# Fitting a helical minibinder to a Nocardia DUF3558 protein

The site on this DUF3558 domain-containing protein from Nocardia posed a problem of mixed chemistry. Its strands and loops set aromatic side chains among acids, amides and lysines, so a binder had to cover greasy surface without leaving the neighbouring polar groups short of partners.

Target sequence: MSGGCSSTTDGTPTAPTTQDKQAATAALWDPCTIPHETWQQVGVAPSTLRPTIAGSDHVDGFKHCGGHDVPWTFGVDVWSQIYSVDDYRHKESGTTFTPVTIAGRDGFEYHKTADECNLIFASEKGSYSIEVLKQDPESAVVPCDQATTVANAIVPLFPR

Starting binder, 64 residues: MFKLLKELLKNADDDDREEVMSLFEKIAFVRRMYHQITSQIMDPEERKKALKSFLEEAKKKFKQ

The predicted pose of the binder on its target:
Amino acid sequence: MSGGCSSTTDGTPTAPTTQDKQAATAALWDPCTIPHETWQQVGVAPSTLRPTIAGSDHVDGFKHCGGHDVPWTFGVDVWSQIYSVDDYRHKESGTTFTPVTIAGRDGFEYHKTADECNLIFASEKGSYSIEVLKQDPESAVVPCDQATTVANAIVPLFPR
Amino acid sequence: MFKLLKELLKNADDDDREEVMSLFEKIAFVRRMYHQITSQIMDPEERKKALKSFLEEAKKKFKQ
Repeated sequence: MSGGCSSTTDGTPTAPTTQDKQAATAALWDPCTIPHETWQQVGVAPSTLRPTIAGSDHVDGFKHCGGHDVPWTFGVDVWSQIYSVDDYRHKESGTTFTPVTIAGRDGFEYHKTADECNLIFASEKGSYSIEVLKQDPESAVVPCDQATTVANAIVPLFPR
Repeated sequence: MFKLLKELLKNADDDDREEVMSLFEKIAFVRRMYHQITSQIMDPEERKKALKSFLEEAKKKFKQ
């Protein structure tokens, strides 16, 4: 008898299945479709571009493309992800997300260290991120200024 | 650490310079991978996979 089982019946599994998440990932816009000329415009050598995420060919929930300038004074990573801006606000609790508008698109700027800058923009399928990581602290690179320069070239290519 | 490596470059001969530049590249590579993991990956299971991949890639990179 399952009477009152609502307290024992969990009501439950609304979490996406692995197959649902893989399908959502496959539907994401691929940042590696950004033309090489655009990467060059923002100081990234196209020969350095890699889709891999921390050495992996695939991480569910993400498509990625990134590279760096020839001397590796800074790097750029561009992400298409199933997670929302609010998901990242929660992940990065305690970090200030500052509103920005770049190339006519509203988003947020945040950074956890002086060496990085992150820009994030809502999308229909989650969000897009543009990240700059400064490798050479003696270079003139200012991470959020560089991230803004990159975003002005790349954000027009973002789908809705 | 980047400052210390630049000090080594100032005093290095040609063979030592090449070795120091290789170390710069290895450090940049590892910092980039760590940043990718910590900045973006949300799902605990995917983060675990990425950390395993990171450890293996870092070990390989520093053996080169």

All structures and outcomes here came from computation, and no affinity was measured. The binder lay across the site mainly through its second helix, with its first helix reaching an acidic loop. Each trial made two edits to the incumbent, the best binder so far, which stayed in place unless beaten.

## The second helix and its flanks

Trial 1 combined p.Gln36Tyr with p.Ser39Trp, and predicted affinity fell sharply. Binder Gln36 had hydrogen-bonded to the target's Asp77 and Ala54 backbone while resting against Trp79, and binder Ser39 had bonded to target Glu131. The variant could not be placed reliably. Large rings may have crowded these polar positions, but neither edit could be blamed alone.

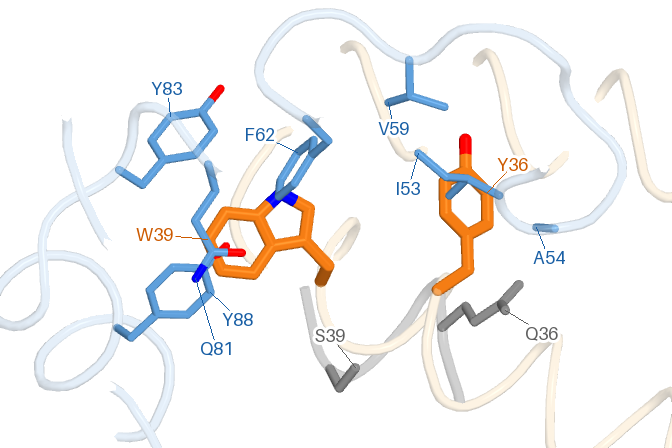
The p.Gln36Tyr and p.Ser39Trp variant is laid onto the earlier design's pose near target Ala54, Phe62 and Tyr88, with old side chains gray, new ones orange and target residues blue. Only one of the repeated predictions is pictured each time, with dashes for its possible hydrogen bonds; the description keeps to bonds found in a majority of the models.

With p.Lys6Ile and p.Ala50Thr, trial 2 left predicted affinity about level. Binder Ile6 still touched target Glu138 but gave up the lysine's salt bridges to Asp136 and Glu138, suggesting that these peripheral charge pairs contributed little. Binder Thr50 only grazed the target around Ala54.

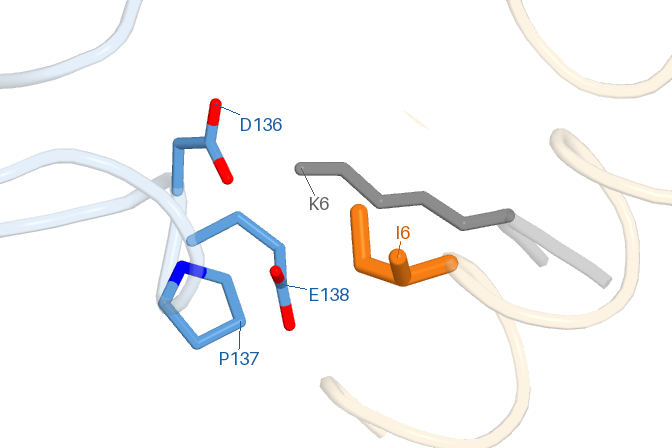
The p.Lys6Ile edit is shown beside target Asp136, Pro137 and Glu138.

Trial 3, p.Arg31Ser with p.Gln40Phe, was predicted to bind worse. Binder Arg31 had formed a salt bridge with target Asp115 and hydrogen bonds to Gln135 and the Lys134 backbone; serine made no lasting contact. Binder Phe40 lay against target Trp79 and Tyr88 but lacked the glutamine's bond to Gln81. Either polar loss could have mattered.

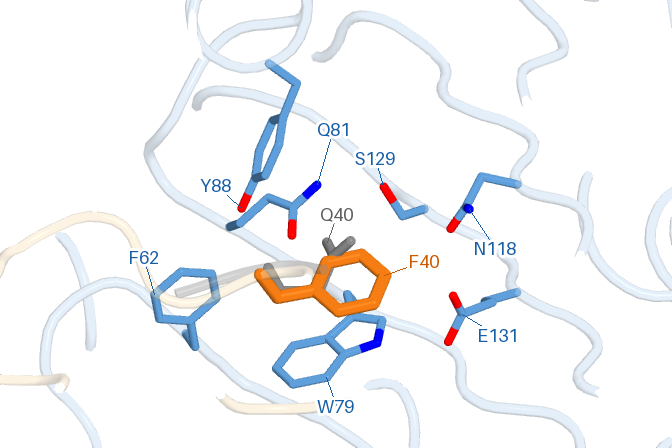
The p.Gln40Phe edit is shown among target Trp79, Gln81, Tyr88 and Glu131.

Predicted affinity fell steeply in trial 4, which introduced p.Met21Gln and p.Ala28Pro. Binder position 21 had no stable contact in either form. Binder Pro28 kept the alanine's contact with target Trp72 and its backbone bond to Gln135, but binder Arg31 lost hold of that glutamine. Proline lacks the amide hydrogen a helix needs, so local distortion was a plausible cause.

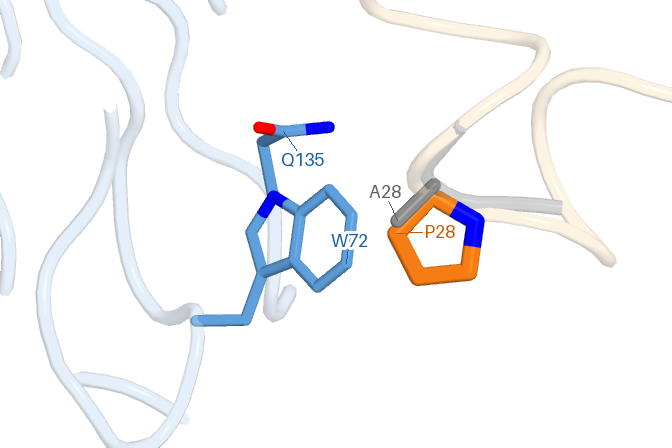
The p.Ala28Pro edit is shown with target Trp72 and Gln135.

Trial 5 paired p.Ala28Pro with p.Arg32Ser and was expected to reduce affinity. Binder Arg32 had rested on target Trp72, paired with Asp77 and bonded to the Gly66 backbone. Serine, apparently too short to span that space, made only glancing contacts. Its cost could not be separated from the proline's.

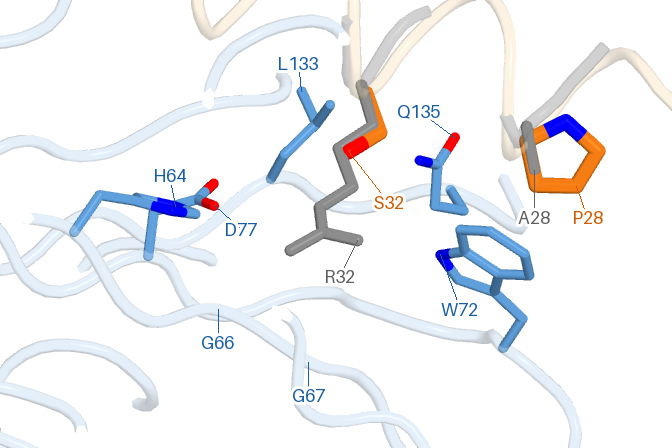
The p.Arg32Ser and p.Ala28Pro edits are shown near target Gly66, Trp72, Asp77 and Gln135.

The edits of trial 6, p.Gln36Val and p.Ser53Gly, were expected to hurt badly. Binder Val36 still met target Trp79 but could not hydrogen-bond to Ala54 or Asp77, and binder Glu25 and Phe29 slipped off target Trp72. Binder position 53 merely brushed the target either way. The missing amide was the likelier cause, although glycine could also have loosened the third helix.

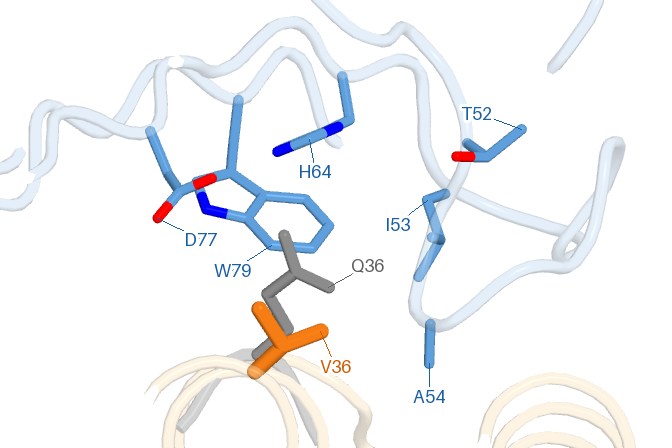
The p.Gln36Val edit is shown with target Ala54, Asp77 and Trp79.

## The loop rim and the strand face

Trial 7 brought p.Phe2Tyr and p.Glu25Leu, with little change in predicted affinity. Binder Phe2 had leaned on target Asp136 and Pro137, and binder Glu25 on target Trp72. Both replacements made only faint contact, so close packing at these rim positions seemed dispensable.

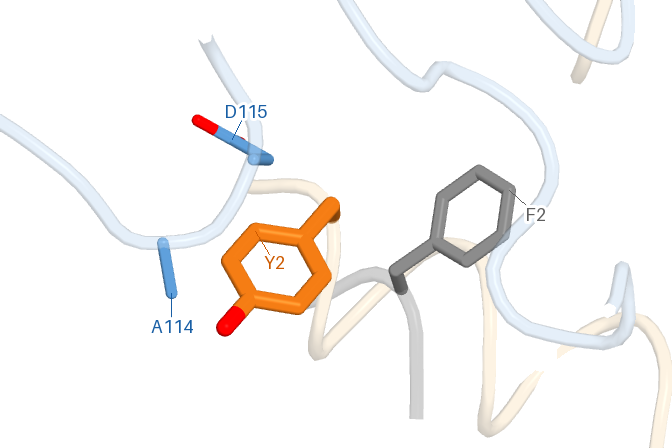
The p.Phe2Tyr edit is shown near target Ala114 and Asp115, with the old binder laid onto the new pose.

In trial 8, p.Lys6Tyr with p.His35Thr was predicted to bind about as well as the incumbent. Binder position 6 again lost its salt bridges while still touching target Glu138. Binder Thr35 gave up the histidine's hydrogen bond to target Glu116 and most of its contact with Glu131 and Leu133. Even a fairly central contact could apparently be spared.

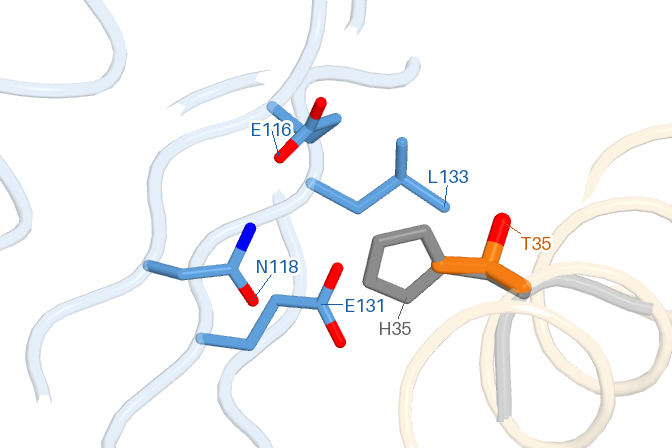
The p.His35Thr edit is shown beside target Glu116, Glu131 and Leu133.

Trial 9 tested p.Gln36Leu and p.Asp43Ser, and predicted affinity fell a long way. No trustworthy pose emerged. The edits removed the starting binder's Asp43 salt bridge to target Lys21 and its Gln36 amide. Tyrosine, valine and leucine at binder position 36 had all accompanied large losses, which suggested a need for glutamine's shape and hydrogen bonding, though none was tried alone.

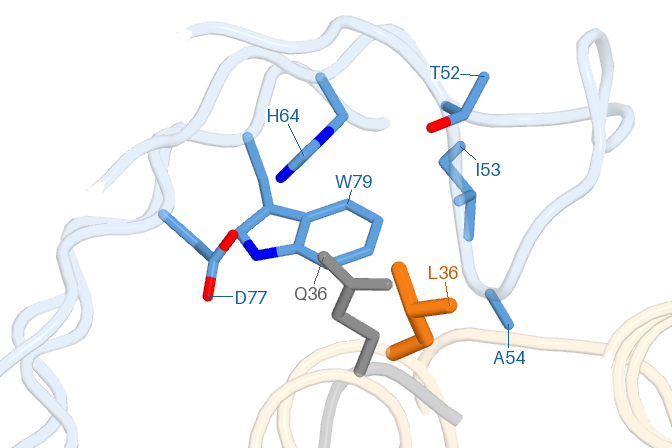
The p.Gln36Leu variant is laid onto the earlier design's pose beside target Ala54, Asp77 and Trp79.

Trial 10, p.Arg31Trp with p.Gln40Leu, was predicted to bind much worse. Binder Trp31 touched target Leu133 but replaced none of the arginine's polar bonds. Binder Leu40 met target Ile53, Phe62 and Trp79 while losing the bonds to Gln81 and the Tyr88 hydroxyl-bearing residue. As in trial 3, hydrophobic contact seemed a poor exchange for polar partners, with the two positions still confounded.

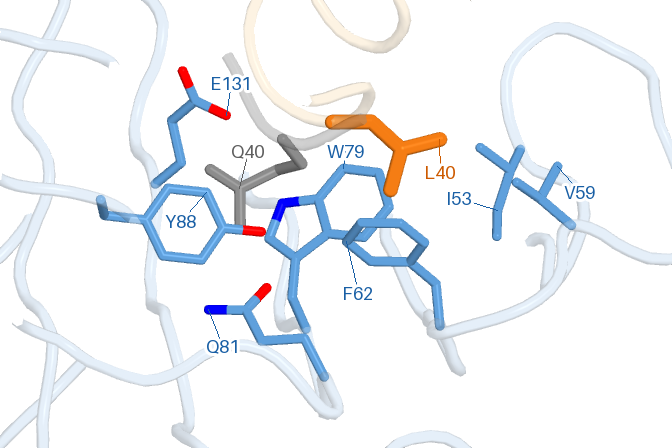
The p.Gln40Leu edit is shown among target Ile53, Phe62, Trp79 and Gln81.

## Along the second helix, from the Trp72 loop to the strands

With p.Phe24Trp and p.Ser39Asn in trial 11, predicted affinity rose. Binder Phe24 had made no lasting contact, whereas tryptophan, with its ring NH, bonded to the target backbone at Pro71 and Trp72 and rested against Asp136. Binder Asn39 traded the serine's bond to target Glu131 for bonds to Lys112, Glu116 and Asn118, plus a backbone bond to Lys91. Binder Gln40 took over Glu131. Either edit could have supplied the gain, and both entered the incumbent.

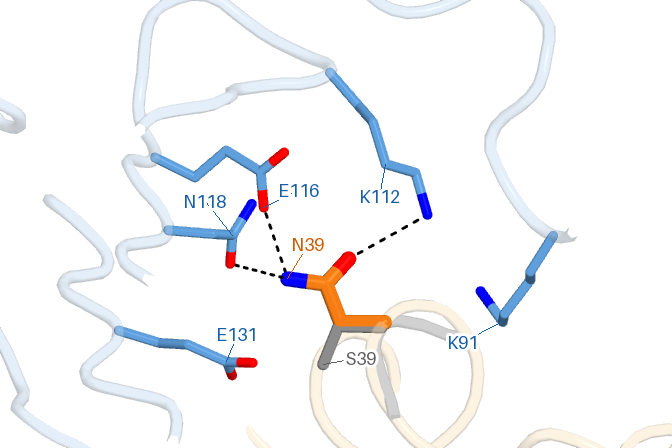
The p.Ser39Asn edit is shown with target Lys91, Lys112, Glu116, Asn118 and Glu131.

Trial 12 added p.Arg32Gln and p.Phe54Leu, a pair expected to enhance affinity. Binder Gln32 replaced the salt bridge to target Asp77 with a hydrogen bond, also bonded to Gln135, and nestled against Trp72, Gly75 and Leu133. Binder Gln36 gained a bond to target His64. A midsized amide may have fitted better than the longer arginine or shorter serine. Binder position 54 stayed clear of the target, but an effect on the fold remained possible. Both edits were carried forward.

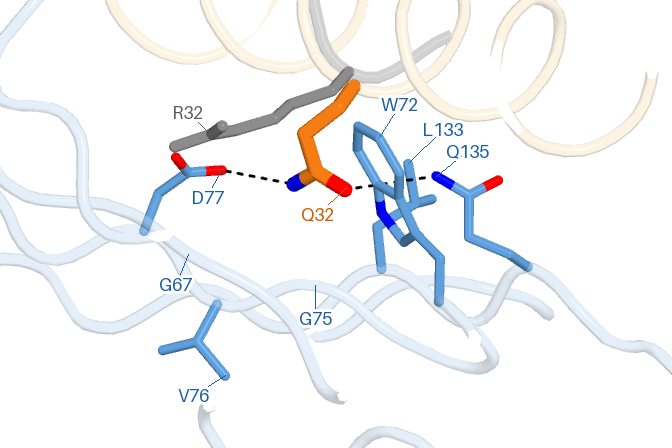
The p.Arg32Gln edit is shown among target Trp72, Gly75, Asp77, Leu133 and Gln135.

Predicted affinity held steady in trial 13, p.Phe29Leu with p.Met33Asp. Binder position 29 still touched target Trp72, and binder position 33 still touched target Ala54. Neither contact appeared to demand a particular side chain.

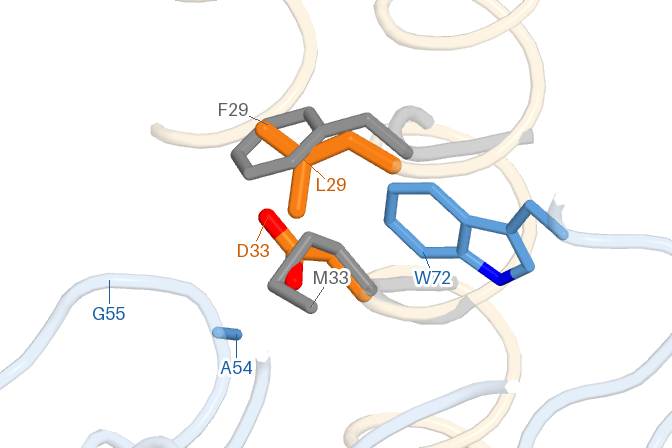
The p.Met33Asp and p.Phe29Leu edits are shown beside target Ala54, Gly55 and Trp72.

## The Trp79 pocket and the Gln135 edge

Trial 14 made p.Leu4Phe and p.Gln40Arg and was expected neither to help nor to hurt. Binder position 4 stayed off the interface. Binder Arg40 preserved the glutamine's packing against target Phe62, Trp79 and Tyr88 and its bonds to Gln81 and Ser129. It also reached target Tyr110 and formed a salt bridge with Glu131, perhaps offset by the cost of burying a charge.

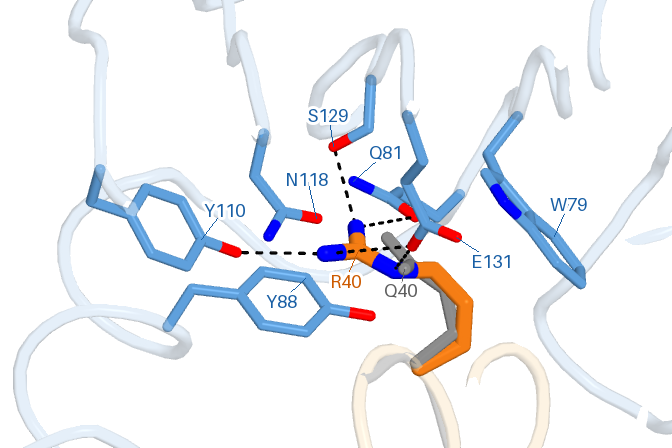
The p.Gln40Arg edit is shown with target Trp79, Tyr110, Ser129 and Glu131.

When trial 15 joined p.Ala28Pro to p.Gln40Arg, predicted affinity fell heavily. Binder Arg40 sat much as in trial 14, and binder Pro28 retained the alanine's contacts, but binder Phe2 and Lys6 lost packing against the target's Gln135 to Pro137 stretch. Since the arginine had just been tolerated, helix strain from proline was the more likely explanation.

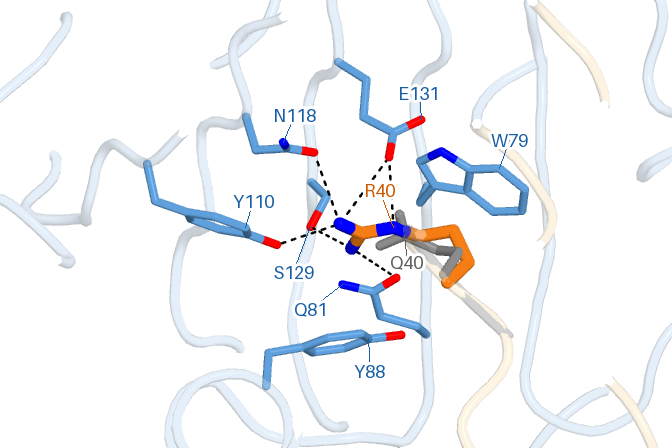
The p.Gln40Arg edit is shown among target Gln81, Tyr88, Tyr110 and Glu131.

Trial 16, p.Phe2Asn with p.Ala28Pro, was predicted to bind worse. Binder Asn2 lost the phenylalanine's contact with target Gln135 and Pro137. Binder Pro28 again looked locally intact, yet binder Lys6 let go of target Asp136, and binder Trp24 of target Pro71. Every variant with this proline had lost predicted affinity, although the asparagine could have contributed here.

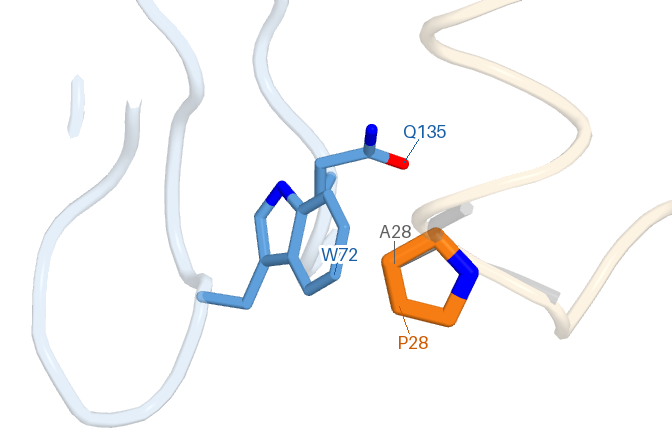
The p.Ala28Pro edit is shown next to target Trp72 and Gln135.

For p.Gln40Arg with p.Ser53Asp, in trial 17, predicted affinity was essentially unchanged. Binder Arg40 again engaged target Tyr110 and Glu131, while binder Asp53 made no stable contact. Binder Gln36 lost its bond to target His64, which therefore seemed inessential.

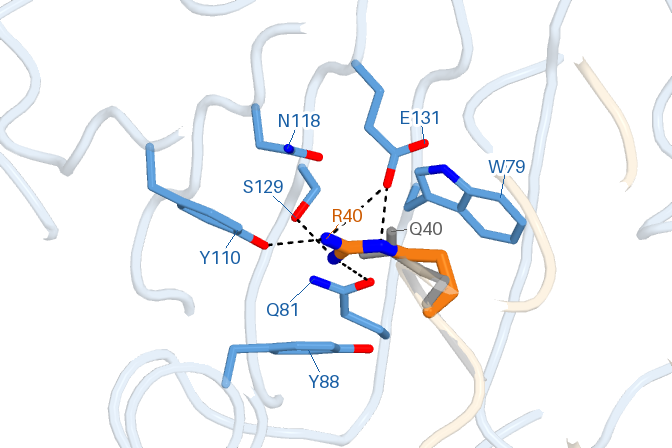
The p.Gln40Arg edit is shown near target Trp79, Gln81, Tyr110 and Glu131.

Trial 18 combined p.Gln40Arg with p.Met42Leu and was predicted to bind much like the incumbent. Binder Leu42 kept the methionine's contacts with target Tyr83, Tyr88 and Lys91, missing only Asp87, so another aliphatic side chain appeared adequate. Binder Arg40 made its usual bonds, while binder Asn39 lost those to target Lys91 and Asn118.

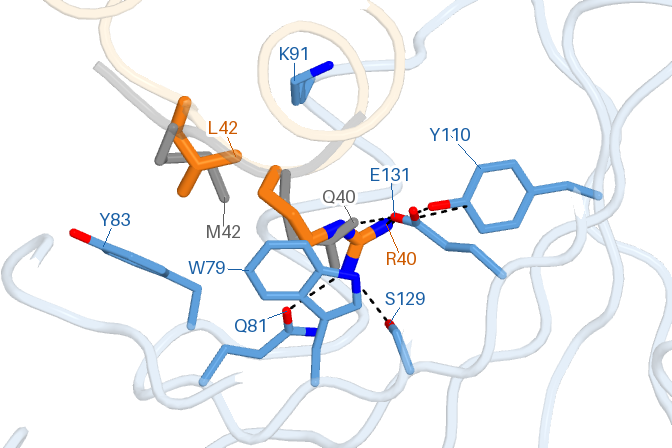
The p.Gln40Arg and p.Met42Leu edits are shown with target Trp79, Tyr83, Lys91 and Glu131.

## The whole interface

The best design was that of trial 12, carrying p.Phe24Trp, p.Arg32Gln, p.Ser39Asn and p.Phe54Leu. It had a confidently modelled interface and was predicted to bind better than the starting binder.

Final sequence: MFKLLKELLKNADDDDREEVMSLWEKIAFVRQMYHQITNQIMDPEERKKALKSLLEEAKKKFKQ

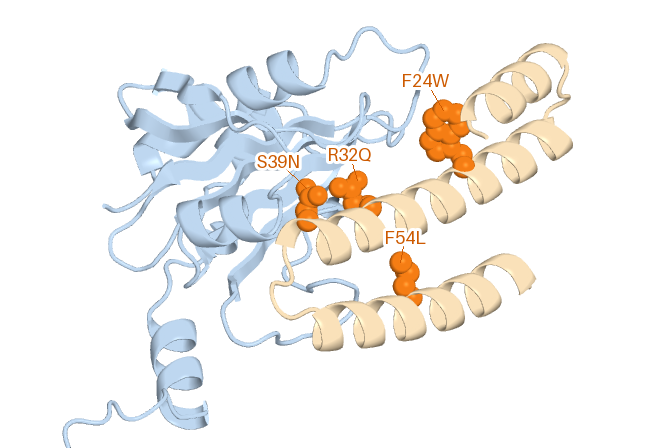
The whole final complex is shown with the target pale blue, the binder pale orange and the side chains that differ from the start as orange spheres.

The predictions favored a second helix whose polar side chains both lay against the target's rings and hydrogen-bonded to their neighbours. On the binder, that meant Gln36 at target Ala54, Asp77 and Trp79; Gln32 between target Trp72, Asp77 and Gln135; and Asn39 toward target Lys112 and Asn118. Binder position 40 suited a long polar side chain, glutamine or arginine, in the target's Trp79 pocket. Binder Arg31 at target Asp115 and binder Trp24 at the target's Pro71 loop completed the favored pattern, although paired edits left each individual contribution uncertain.

Binder positions 6, 25, 29, 33 and 35 tolerated the replacements tried, as did tyrosine at 2 and leucine at 42, and extra contacts alone did not ensure a predicted gain. The predictions argued against proline in place of binder Ala28, against hydrophobic or aromatic replacements for Gln36, and against stripping the polar groups from Arg31 and Gln40 together.